Substitutions in a nanobody designed against a bacterial glutaredoxin domain-containing protein

The target is a bacterial glutaredoxin domain-containing protein, possibly one domain of it, and the binder is a 122-residue nanobody.

Target sequence: MLAGINEIYAAKSKKTVYIDLRKEKLDSETMKKFILGPTGNLRAPTIRIGKKLMVGFNEESYKKVFRL

Starting nanobody: QVQLQESGGGLVQAGGSLRLSCAASGTDLSLYVAGWYRQAPGKERELVASIDPFDITEYADSVKGRFTISRDNAKNTVYLQMNSLKPEDTAVYYCAVKPVFYRGGVSDTIYWGQGTQVTVSS

Modelled complex:
């Protein structure tokens, strides 16, 4: 469960999703497609920084999204 | 529309300090990678510093320990504190931001400011 998380950044394939849990509910389709793996756990890798969660970013995808 | 307004450039003696500001409008900058590039005459534009939504920073080797990038999300503004300035820091400094927010993919779009001149005299 995502207790204490305000924001999620998720990467899957060539797509990135941002969800602000303070403003919207996380629907089950987005959860299943971008957040959860086959076993129902959070997709690896998962990194939490404060109330922000990063799911599914490898080094390449992280640089593509979060570097200028 | 994303608009960026730089300020804080100018003429300063070597060893001095300047603080550059980049105020954004038309968007929420907290969802961007923000940073500063600089370009001196006859040289290619180079990344000076960047900060991401997790406050993870990167710096060019030539400015590490002297420059500090920061962000004030309440003011929608990114700052570059430049200390111990050298003549080689003379350049036009450009604010640059790239959205990390997306409803279906990764954005390749970088928005640029008009630039602010920094001149460091010896």
């Amino acid at each position: 469960m995502l207790a204490g998380i305000n924001e999620i950044y998720a990467a899957k394939s060539k797509k990135t999703v941002y969800i602000d849990l303070r403003k919207e509910k996380l629907d089950s389709e987005t959860m299943k497609k971008f957040i959860l793996g086959p076993t129902g756990n959070l997709r690896a890798p998962t990194i939490r920084i404060g109330k922000k969660l990063m799911v599914g970013f490898n080094e390449e995808s992280y640089k593509k999204v979060f570097r200028l | 529309q994303v608009q960026l307004q730089e300020s804080g450039g100018g003429l300063v003696q070597a060893g001095g300090s300047l603080r550059l500001s980049c105020a954004a409008s038309g968007t929420d900058l907290s969802l961007y990678v923000a940073g500063w590039y600089r370009q001196a005459p006859g040289k290619e534009r180079e990344l000076v510093a960047s900060i991401d939504p997790f406050d993870i920073t990167e710096y060019a080797d030539s400015v590490k320990g002297r420059f500090t990038i920061s962000r004030d999300n309440a003011k929608n503004t990114v700052y570059l504190q430049m200390n111990s300035l050298k003549p080689e820091d003379t350049a036009v400094y450009y604010c640059a931001v790239k959205p990390v927010f997306y409803r279906g993919g990764v954005s390749d779009t970088i928005y640029w400011g008009q630039g602010t001149q920094v001149t460091v005299s010896s």

The site combines the target's strand residues Tyr9, Tyr18, Ile49, Lys52 and Met54 with its helix around Tyr62 to Phe66 and its tail, Arg67 and Leu68. Numbering is sequential along each chain and follows no antibody scheme. All structures and outcomes are computed predictions, not laboratory measurements. Each variant is made from the best design so far and compared with it, and all substitutions are in the nanobody.

1. In S30K/D52L/A96W, Asp52 (CDR2) gives up a hydrogen bond to target Tyr62 and packing against Phe66, while Ser30 and Ala96 only graze target Tyr9 and Leu68, respectively. The predicted consequence for complex formation is a loss, and the variant is dropped. No reliable pose emerges. The missing hydrogen bond or tryptophan's bulk could be responsible.

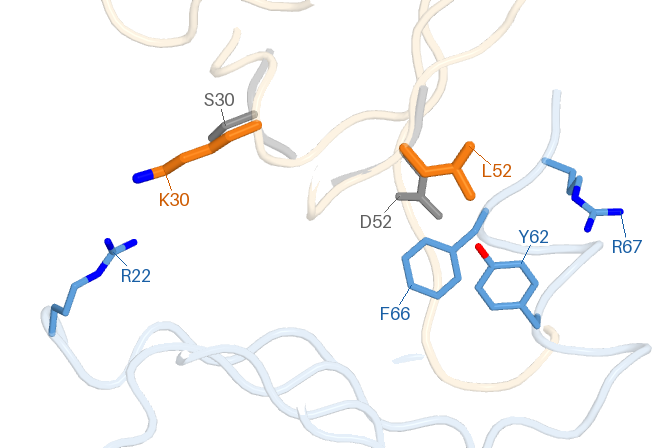
D52L and S30K near target Tyr62, Phe66 and Arg67, with old side chains gray, new ones orange and target residues blue. Only one of the repeated predictions is pictured each time, with dashes for its possible hydrogen bonds; the description keeps to bonds found in a majority of the models.

2. E58D shortens a CDR2 glutamate that forms a salt bridge with target Arg67. The model estimates that binding is essentially unchanged, and Glu58 stays. Asp58 scarcely reaches the arginine, suggesting that this bridge contributes little.

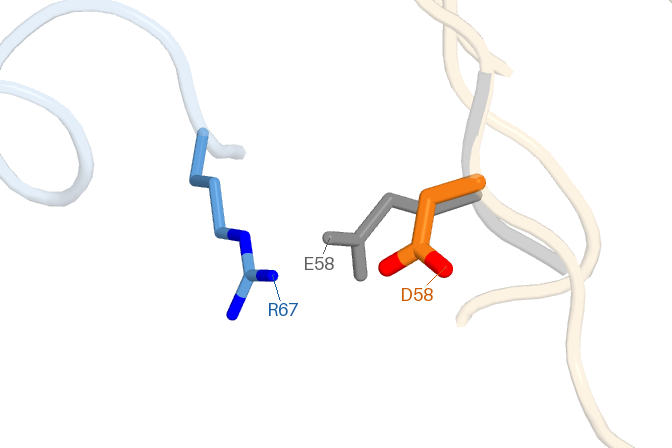
E58D beside target Arg67.

3. Consider V100Y/G105E in CDR3, where Val100 lies against target Tyr9, Val65 and Phe66, and Gly105 skims Lys14 to Thr16. The pair improves predicted binding and is carried forward. Tyr100 contacts target Tyr9, Thr16, Tyr18 and Val65, while Glu105 makes little contact. Nanobody Tyr102 replaces Phe101 against target Tyr18, and Arg103 gains a backbone hydrogen bond with target Thr16. The larger ring plausibly draws the loop onto this strand, although neither substitution is isolated.

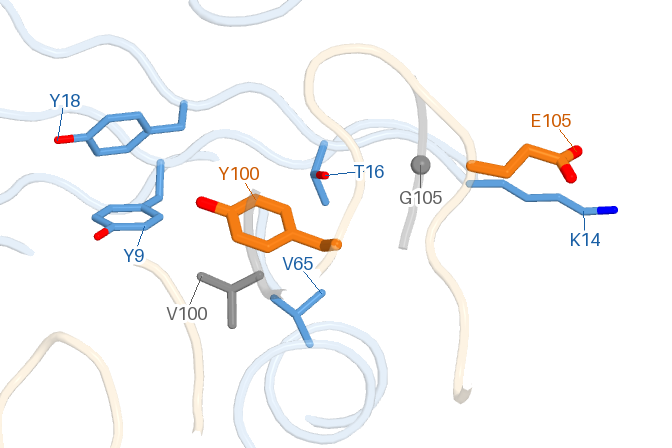
V100Y and G105E with target Tyr9, Lys14, Thr16, Tyr18 and Val65.

4. S107N replaces a CDR3 serine that brushes target Lys64. The computed consequence is no real difference, so Ser107 remains. Asn107 finds no stable partner, as befits a peripheral position, and nanobody Tyr100 loses its packing on target Thr16.

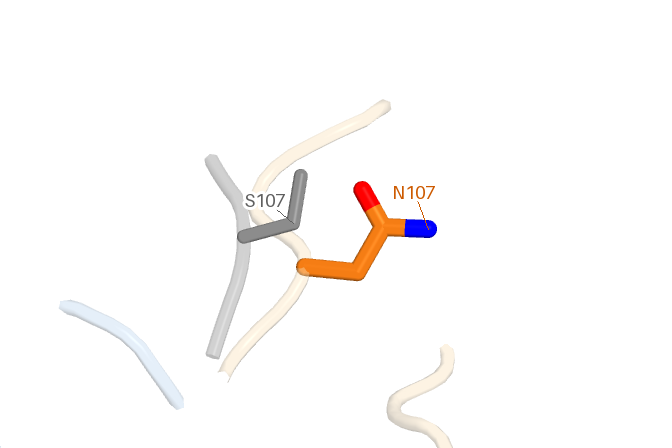
Close-up of S107N.

5. A34W/D52L/V97Y removes the Asp52 hydrogen bond to target Tyr62 and enlarges Ala34 (CDR1) and Val97 (CDR3), both marginal neighbours of target Leu68. The model estimates greatly diminished binding, and the variant is discarded. Its placement is uncertain. D52L again accompanies a loss, but the added aromatic rings may also crowd the nanobody's fold.

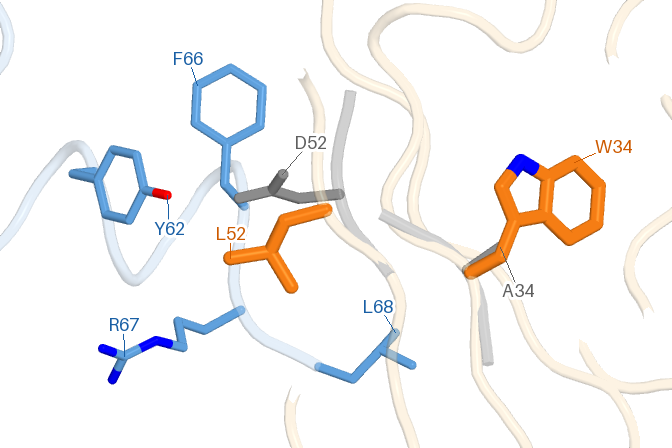
D52L and A34W with target Tyr62, Phe66, Arg67 and Leu68.

6. Consider V33D/P53D/Y100F. Val33 (CDR1) rests on target Phe66, Arg67 and Leu68, Pro53 (CDR2) on Tyr9 and Phe66, and Tyr100 on Tyr9, Thr16, Tyr18 and Val65. Predicted binding worsens sharply, and the variant is rejected. No dependable complex is modelled, probably because carboxylates are costly to bury against so nonpolar a surface.

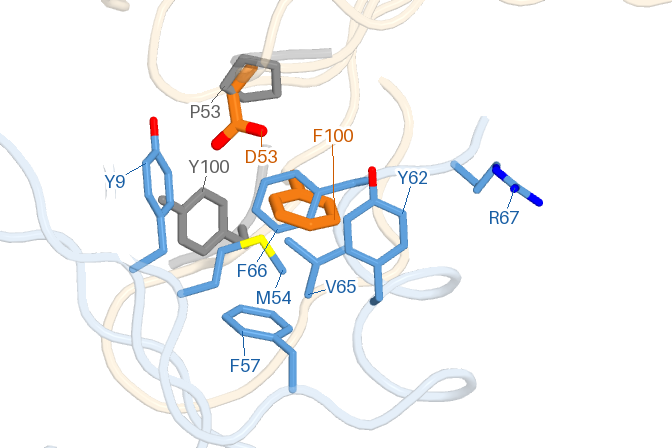
Y100F and P53D with target Tyr9, Val65 and Phe66.

7. V33I/Y100V enlarges the valine against the target's tail and removes the ring spanning target Tyr9, Thr16, Tyr18 and Val65. The predicted consequence is a loss, and neither substitution is kept. The pose becomes unreliable. Reversing V100Y is the likelier cause, since isoleucine differs only modestly from valine.

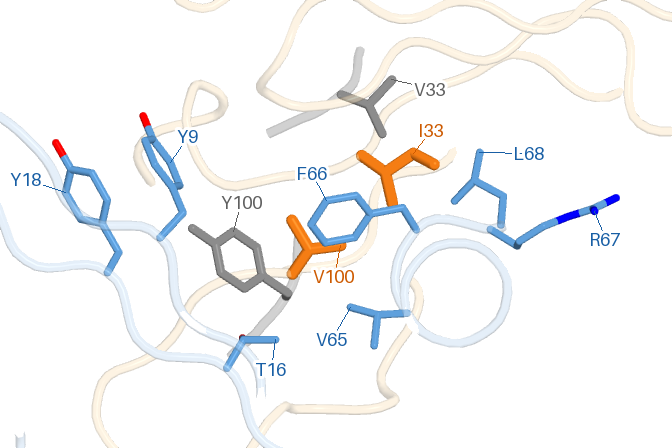
Y100V and V33I with target Tyr9, Tyr18, Phe66 and Leu68.

8. V106L alters a CDR3 valine that contacts target Lys15, Thr16, Lys64 and Val65 and shares a backbone hydrogen bond with Lys14. The model estimates little change in binding, and Val106 stays. Leucine keeps these interactions except with Lys15, while nanobody Arg103 slips off target Val17. A slightly larger aliphatic group apparently adds nothing.

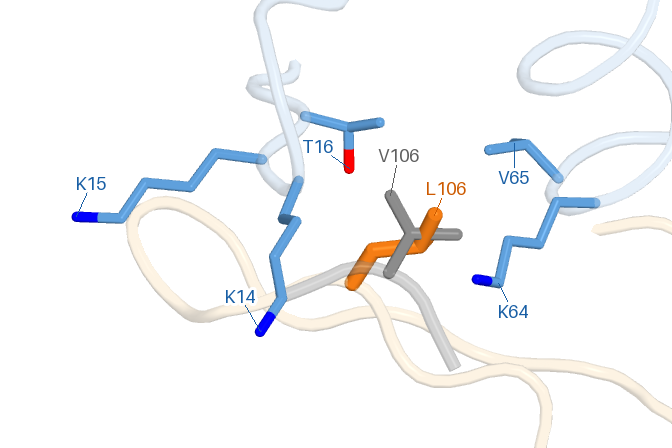
V106L with target Lys14, Lys15, Thr16, Lys64 and Val65.

9. Consider G35W/P53I/F54E. Gly35 (CDR1) lies just within reach of target Leu68, Pro53 contacts Tyr9 and Phe66, and Phe54 (CDR2) sits among Tyr9, Ile49, Lys52, Met54 and Phe66. Predicted binding is far worse, and the variant is set aside. The model cannot place it with confidence. A charge in this largely hydrophobic pocket is a plausible cause, as is tryptophan in place of glycine.

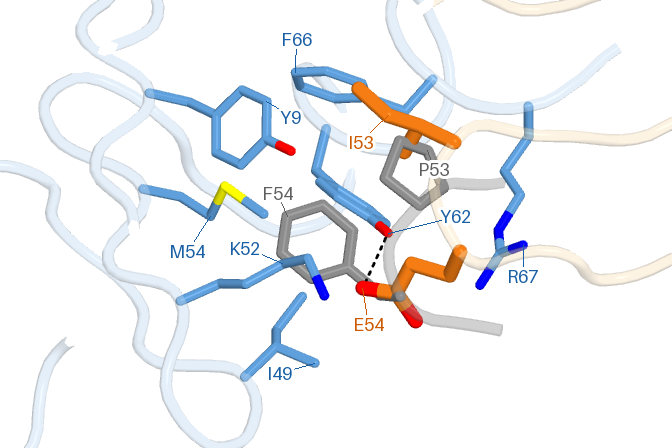
F54E and P53I with target Tyr9, Ile49, Lys52, Met54 and Phe66.

10. P53V/Y102R/V106Y replaces the proline on target Tyr9 and Phe66, the CDR3 tyrosine on target Tyr18, and the valine between target Thr16 and Val65. The predicted consequence is a gain, and all three are retained. Val53 preserves the proline's contacts, including a backbone hydrogen bond to target Lys52. Arg102 adds a backbone hydrogen bond with target Tyr18 and a salt bridge with Glu24, and Tyr106 extends its packing to target Lys14 and Ser61. Nanobody Tyr100 now hydrogen-bonds to the backbone of target Ala10 and Val17. A better-seated CDR3 seems to outweigh the loss of Arg103's bond with target Thr16 and of Leu47 and Ser50 packing on target Leu68.

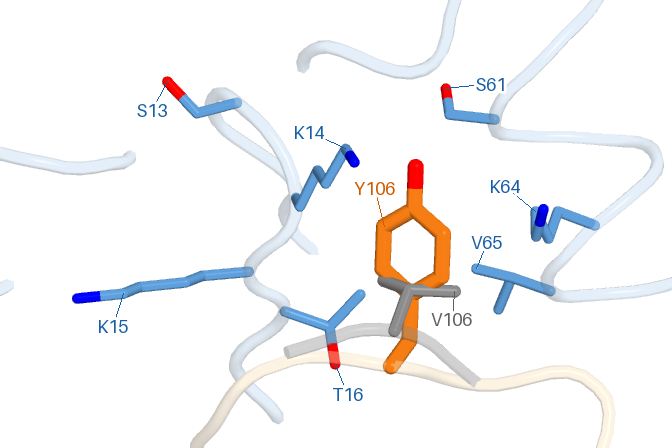
V106Y with target Lys14, Thr16, Ser61, Lys64 and Val65.

11. D55G/E58D/F101E changes Asp55 (CDR2), which has no lasting target contact, Glu58, paired with target Arg67, and Phe101 (CDR3), whose backbone hydrogen-bonds to target Thr16. The model estimates boosted binding, and the variant becomes the best design so far. Both interactions persist, Gly55 touches nothing steadily, and nanobody Lys98 gains packing on target Val65. These small differences do not clearly explain the gain.

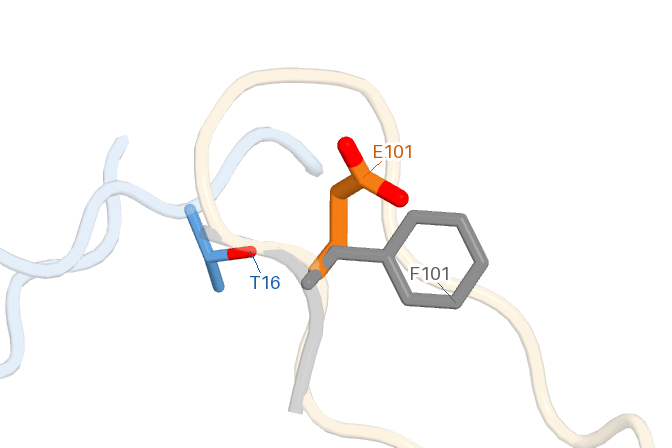
F101E beside target Thr16.

12. Consider L31I/F54N/D108G. Leu31 (CDR1) contacts target Tyr9 and Tyr18, Phe54 fills the pocket around target Ile49 and Met54, and Asp108 (CDR3) leans on target Lys64. Predicted binding deteriorates greatly, and the variant is dropped. No credible pose remains. As in variant 9, a polar residue at position 54 is suspect, though it is not tested alone.

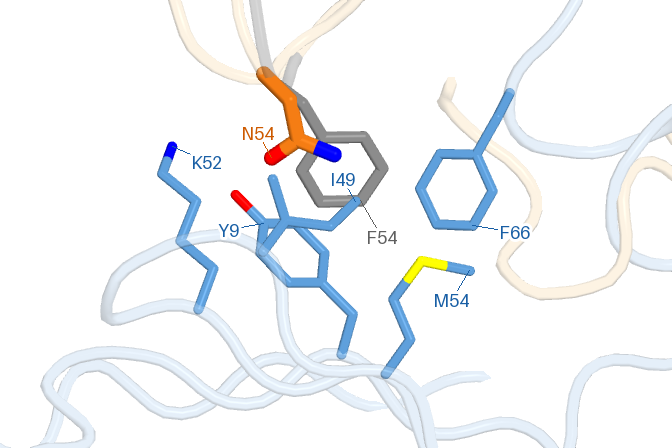
F54N with target Tyr9, Ile49, Lys52, Met54 and Phe66.

13. A34M lengthens an alanine at the fringe of target Leu68. The computed consequence for binding is a gain, and Met34 is kept. Methionine itself hardly touches the target, but nanobody Leu47 and Ser50 regain their packing on Leu68. The effect is probably indirect, with a flexible side chain adjusting the surface that holds the tail.

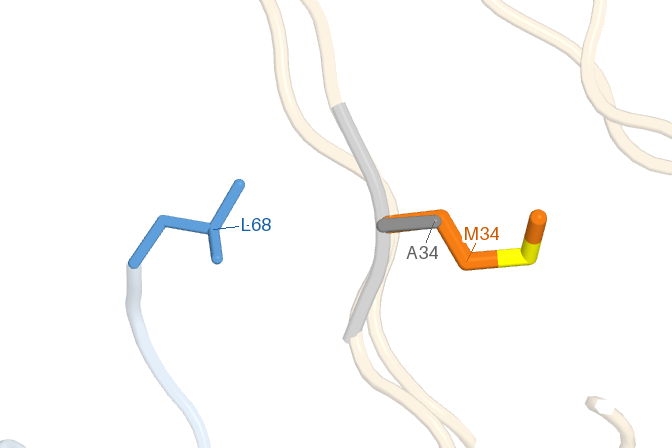
A34M near target Leu68.

14. Y100F/S107T alters the serine near target Lys64 and removes the hydroxyl from Tyr100, which hydrogen-bonds to the backbone of target Ala10 and Val17. The model estimates diminished binding, so neither is adopted. Phe100 keeps all the packing, on target Tyr9, Thr16, Val17, Tyr18, Phe57, Val65 and Phe66, but loses the hydrogen bonds. Since Thr107 remains peripheral, the missing hydroxyl is the likely reason.

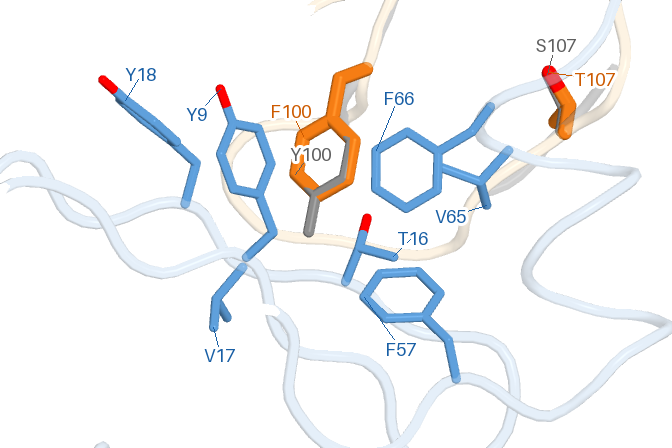
Y100F and S107T with target Tyr9, Val17, Tyr18 and Phe57.

15. Consider G35I/Y106W, which replaces the glycine near target Leu68 and the tyrosine lying across target Lys14 to Thr16, Lys64 and Val65. Predicted binding falls steeply, and the variant is rejected. The pose is again uncertain. Position 35 may lack room for a large side chain, consistent with variant 9, or tryptophan may overfill position 106.

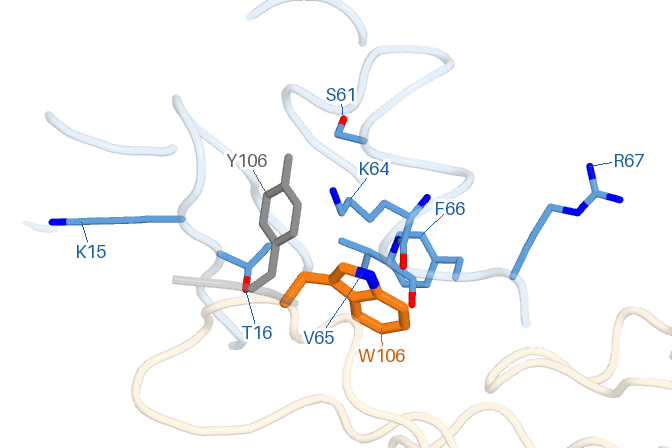
Y106W with target Lys15, Thr16, Lys64 and Val65.

16. R103F replaces a CDR3 arginine that lies on target Val17 and hydrogen-bonds to Thr30. The predicted consequence is a loss, and Arg103 stays. The ring contacts target Val17 and Phe34 but cannot form the hydrogen bond, and nanobody Glu105 leaves target Lys14. The added nonpolar contact apparently fails to compensate.

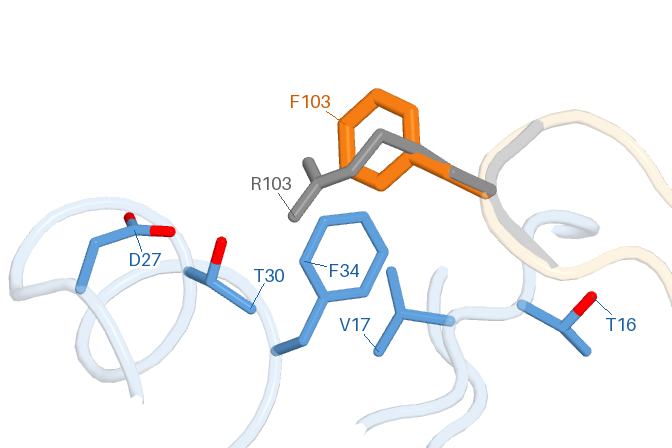
R103F with target Val17, Thr30 and Phe34.

17. F54I changes the ring enclosed by target Tyr9, Ile49, Lys52, Met54 and Phe66. The model estimates about the same binding, and Phe54 remains. Isoleucine reaches the same residues, suggesting that hydrophobicity matters here more than aromaticity. Nanobody Asp52 gains contact with target Phe66, while Leu31 loses target Tyr9 and Val53 loses its bond to target Lys52.

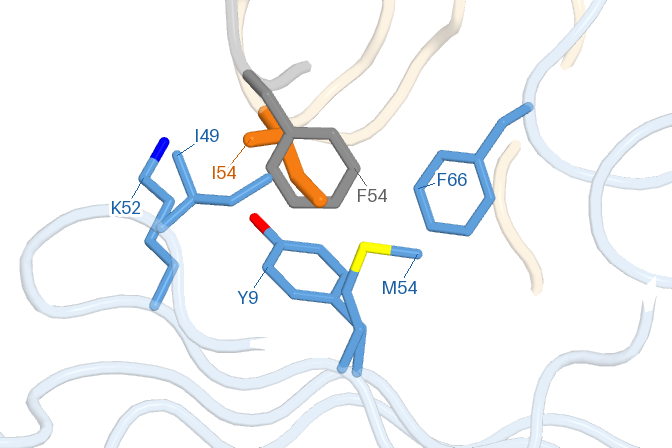
F54I with target Tyr9, Ile49, Lys52, Met54 and Phe66.

18. Consider V33I/I56W. Val33 contacts target Phe66 and Leu68, and Ile56 (CDR2) only grazes target Ile49 and Tyr62. The pair tends to leave predicted binding alone and is not adopted. Ile33 keeps the valine's contacts and Trp56 settles against Ile49 and Tyr62, but nanobody Ile110 loses target Leu68, perhaps offsetting any benefit. Tolerance of Ile33 here supports blaming Y100V in variant 7.

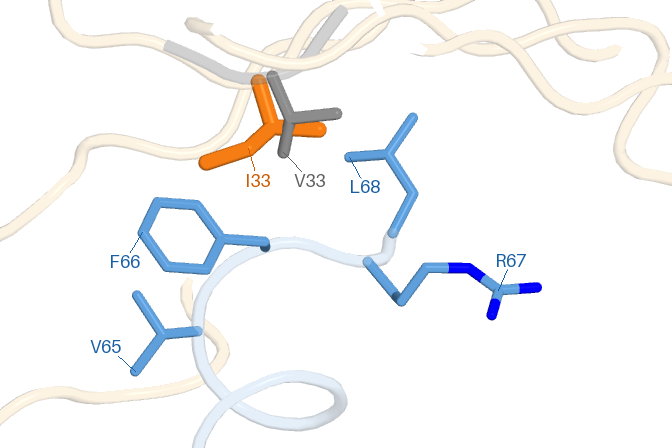
V33I with target Val65, Phe66, Arg67 and Leu68.

The best design overall is variant 13, which carries A34M/P53V/D55G/E58D/V100Y/F101E/Y102R/G105E/V106Y. Its interface is confidently modelled, and its predicted binding is far better than that of the starting nanobody.

Final nanobody: QVQLQESGGGLVQAGGSLRLSCAASGTDLSLYVMGWYRQAPGKERELVASIDVFGITDYADSVKGRFTISRDNAKNTVYLQMNSLKPEDTAVYYCAVKPYERRGEYSDTIYWGQGTQVTVSS

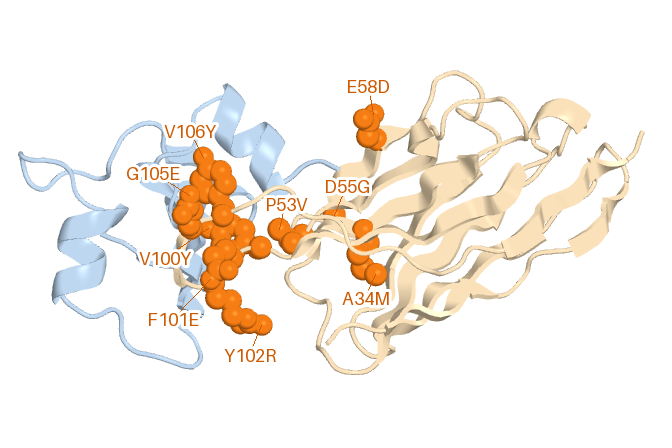
The final complex, with the target pale blue, the nanobody pale orange and side chains that differ from the start as orange spheres.

The predictions favor a CDR3 whose backbone hydrogen-bonds along target Lys14, Thr16 and Tyr18. It is anchored by tyrosine at position 100, which supplies both broad packing and a hydroxyl for the target backbone. Arginine at 103 reaches target Thr30, and tyrosine at 106 spans the gap to target Lys64 and Val65, where Lys98 also bonds to the backbone.

Elsewhere, the predictions favor nonpolar side chains: phenylalanine or isoleucine at 54, valine at 53, and valine or isoleucine at 33, all around target Phe66. Methionine at 34 appears to help nanobody Leu47 and Ser50 hold target Leu68 alongside Tyr37.

The predictions disfavor phenylalanine at 103 and probably any loss of the Tyr100 ring or hydroxyl. Also best avoided, although seen only in combinations, are acidic residues at 33 or 53, polar residues at 54, leucine at 52, tryptophan at 34 or 106, and bulky replacements for Gly35.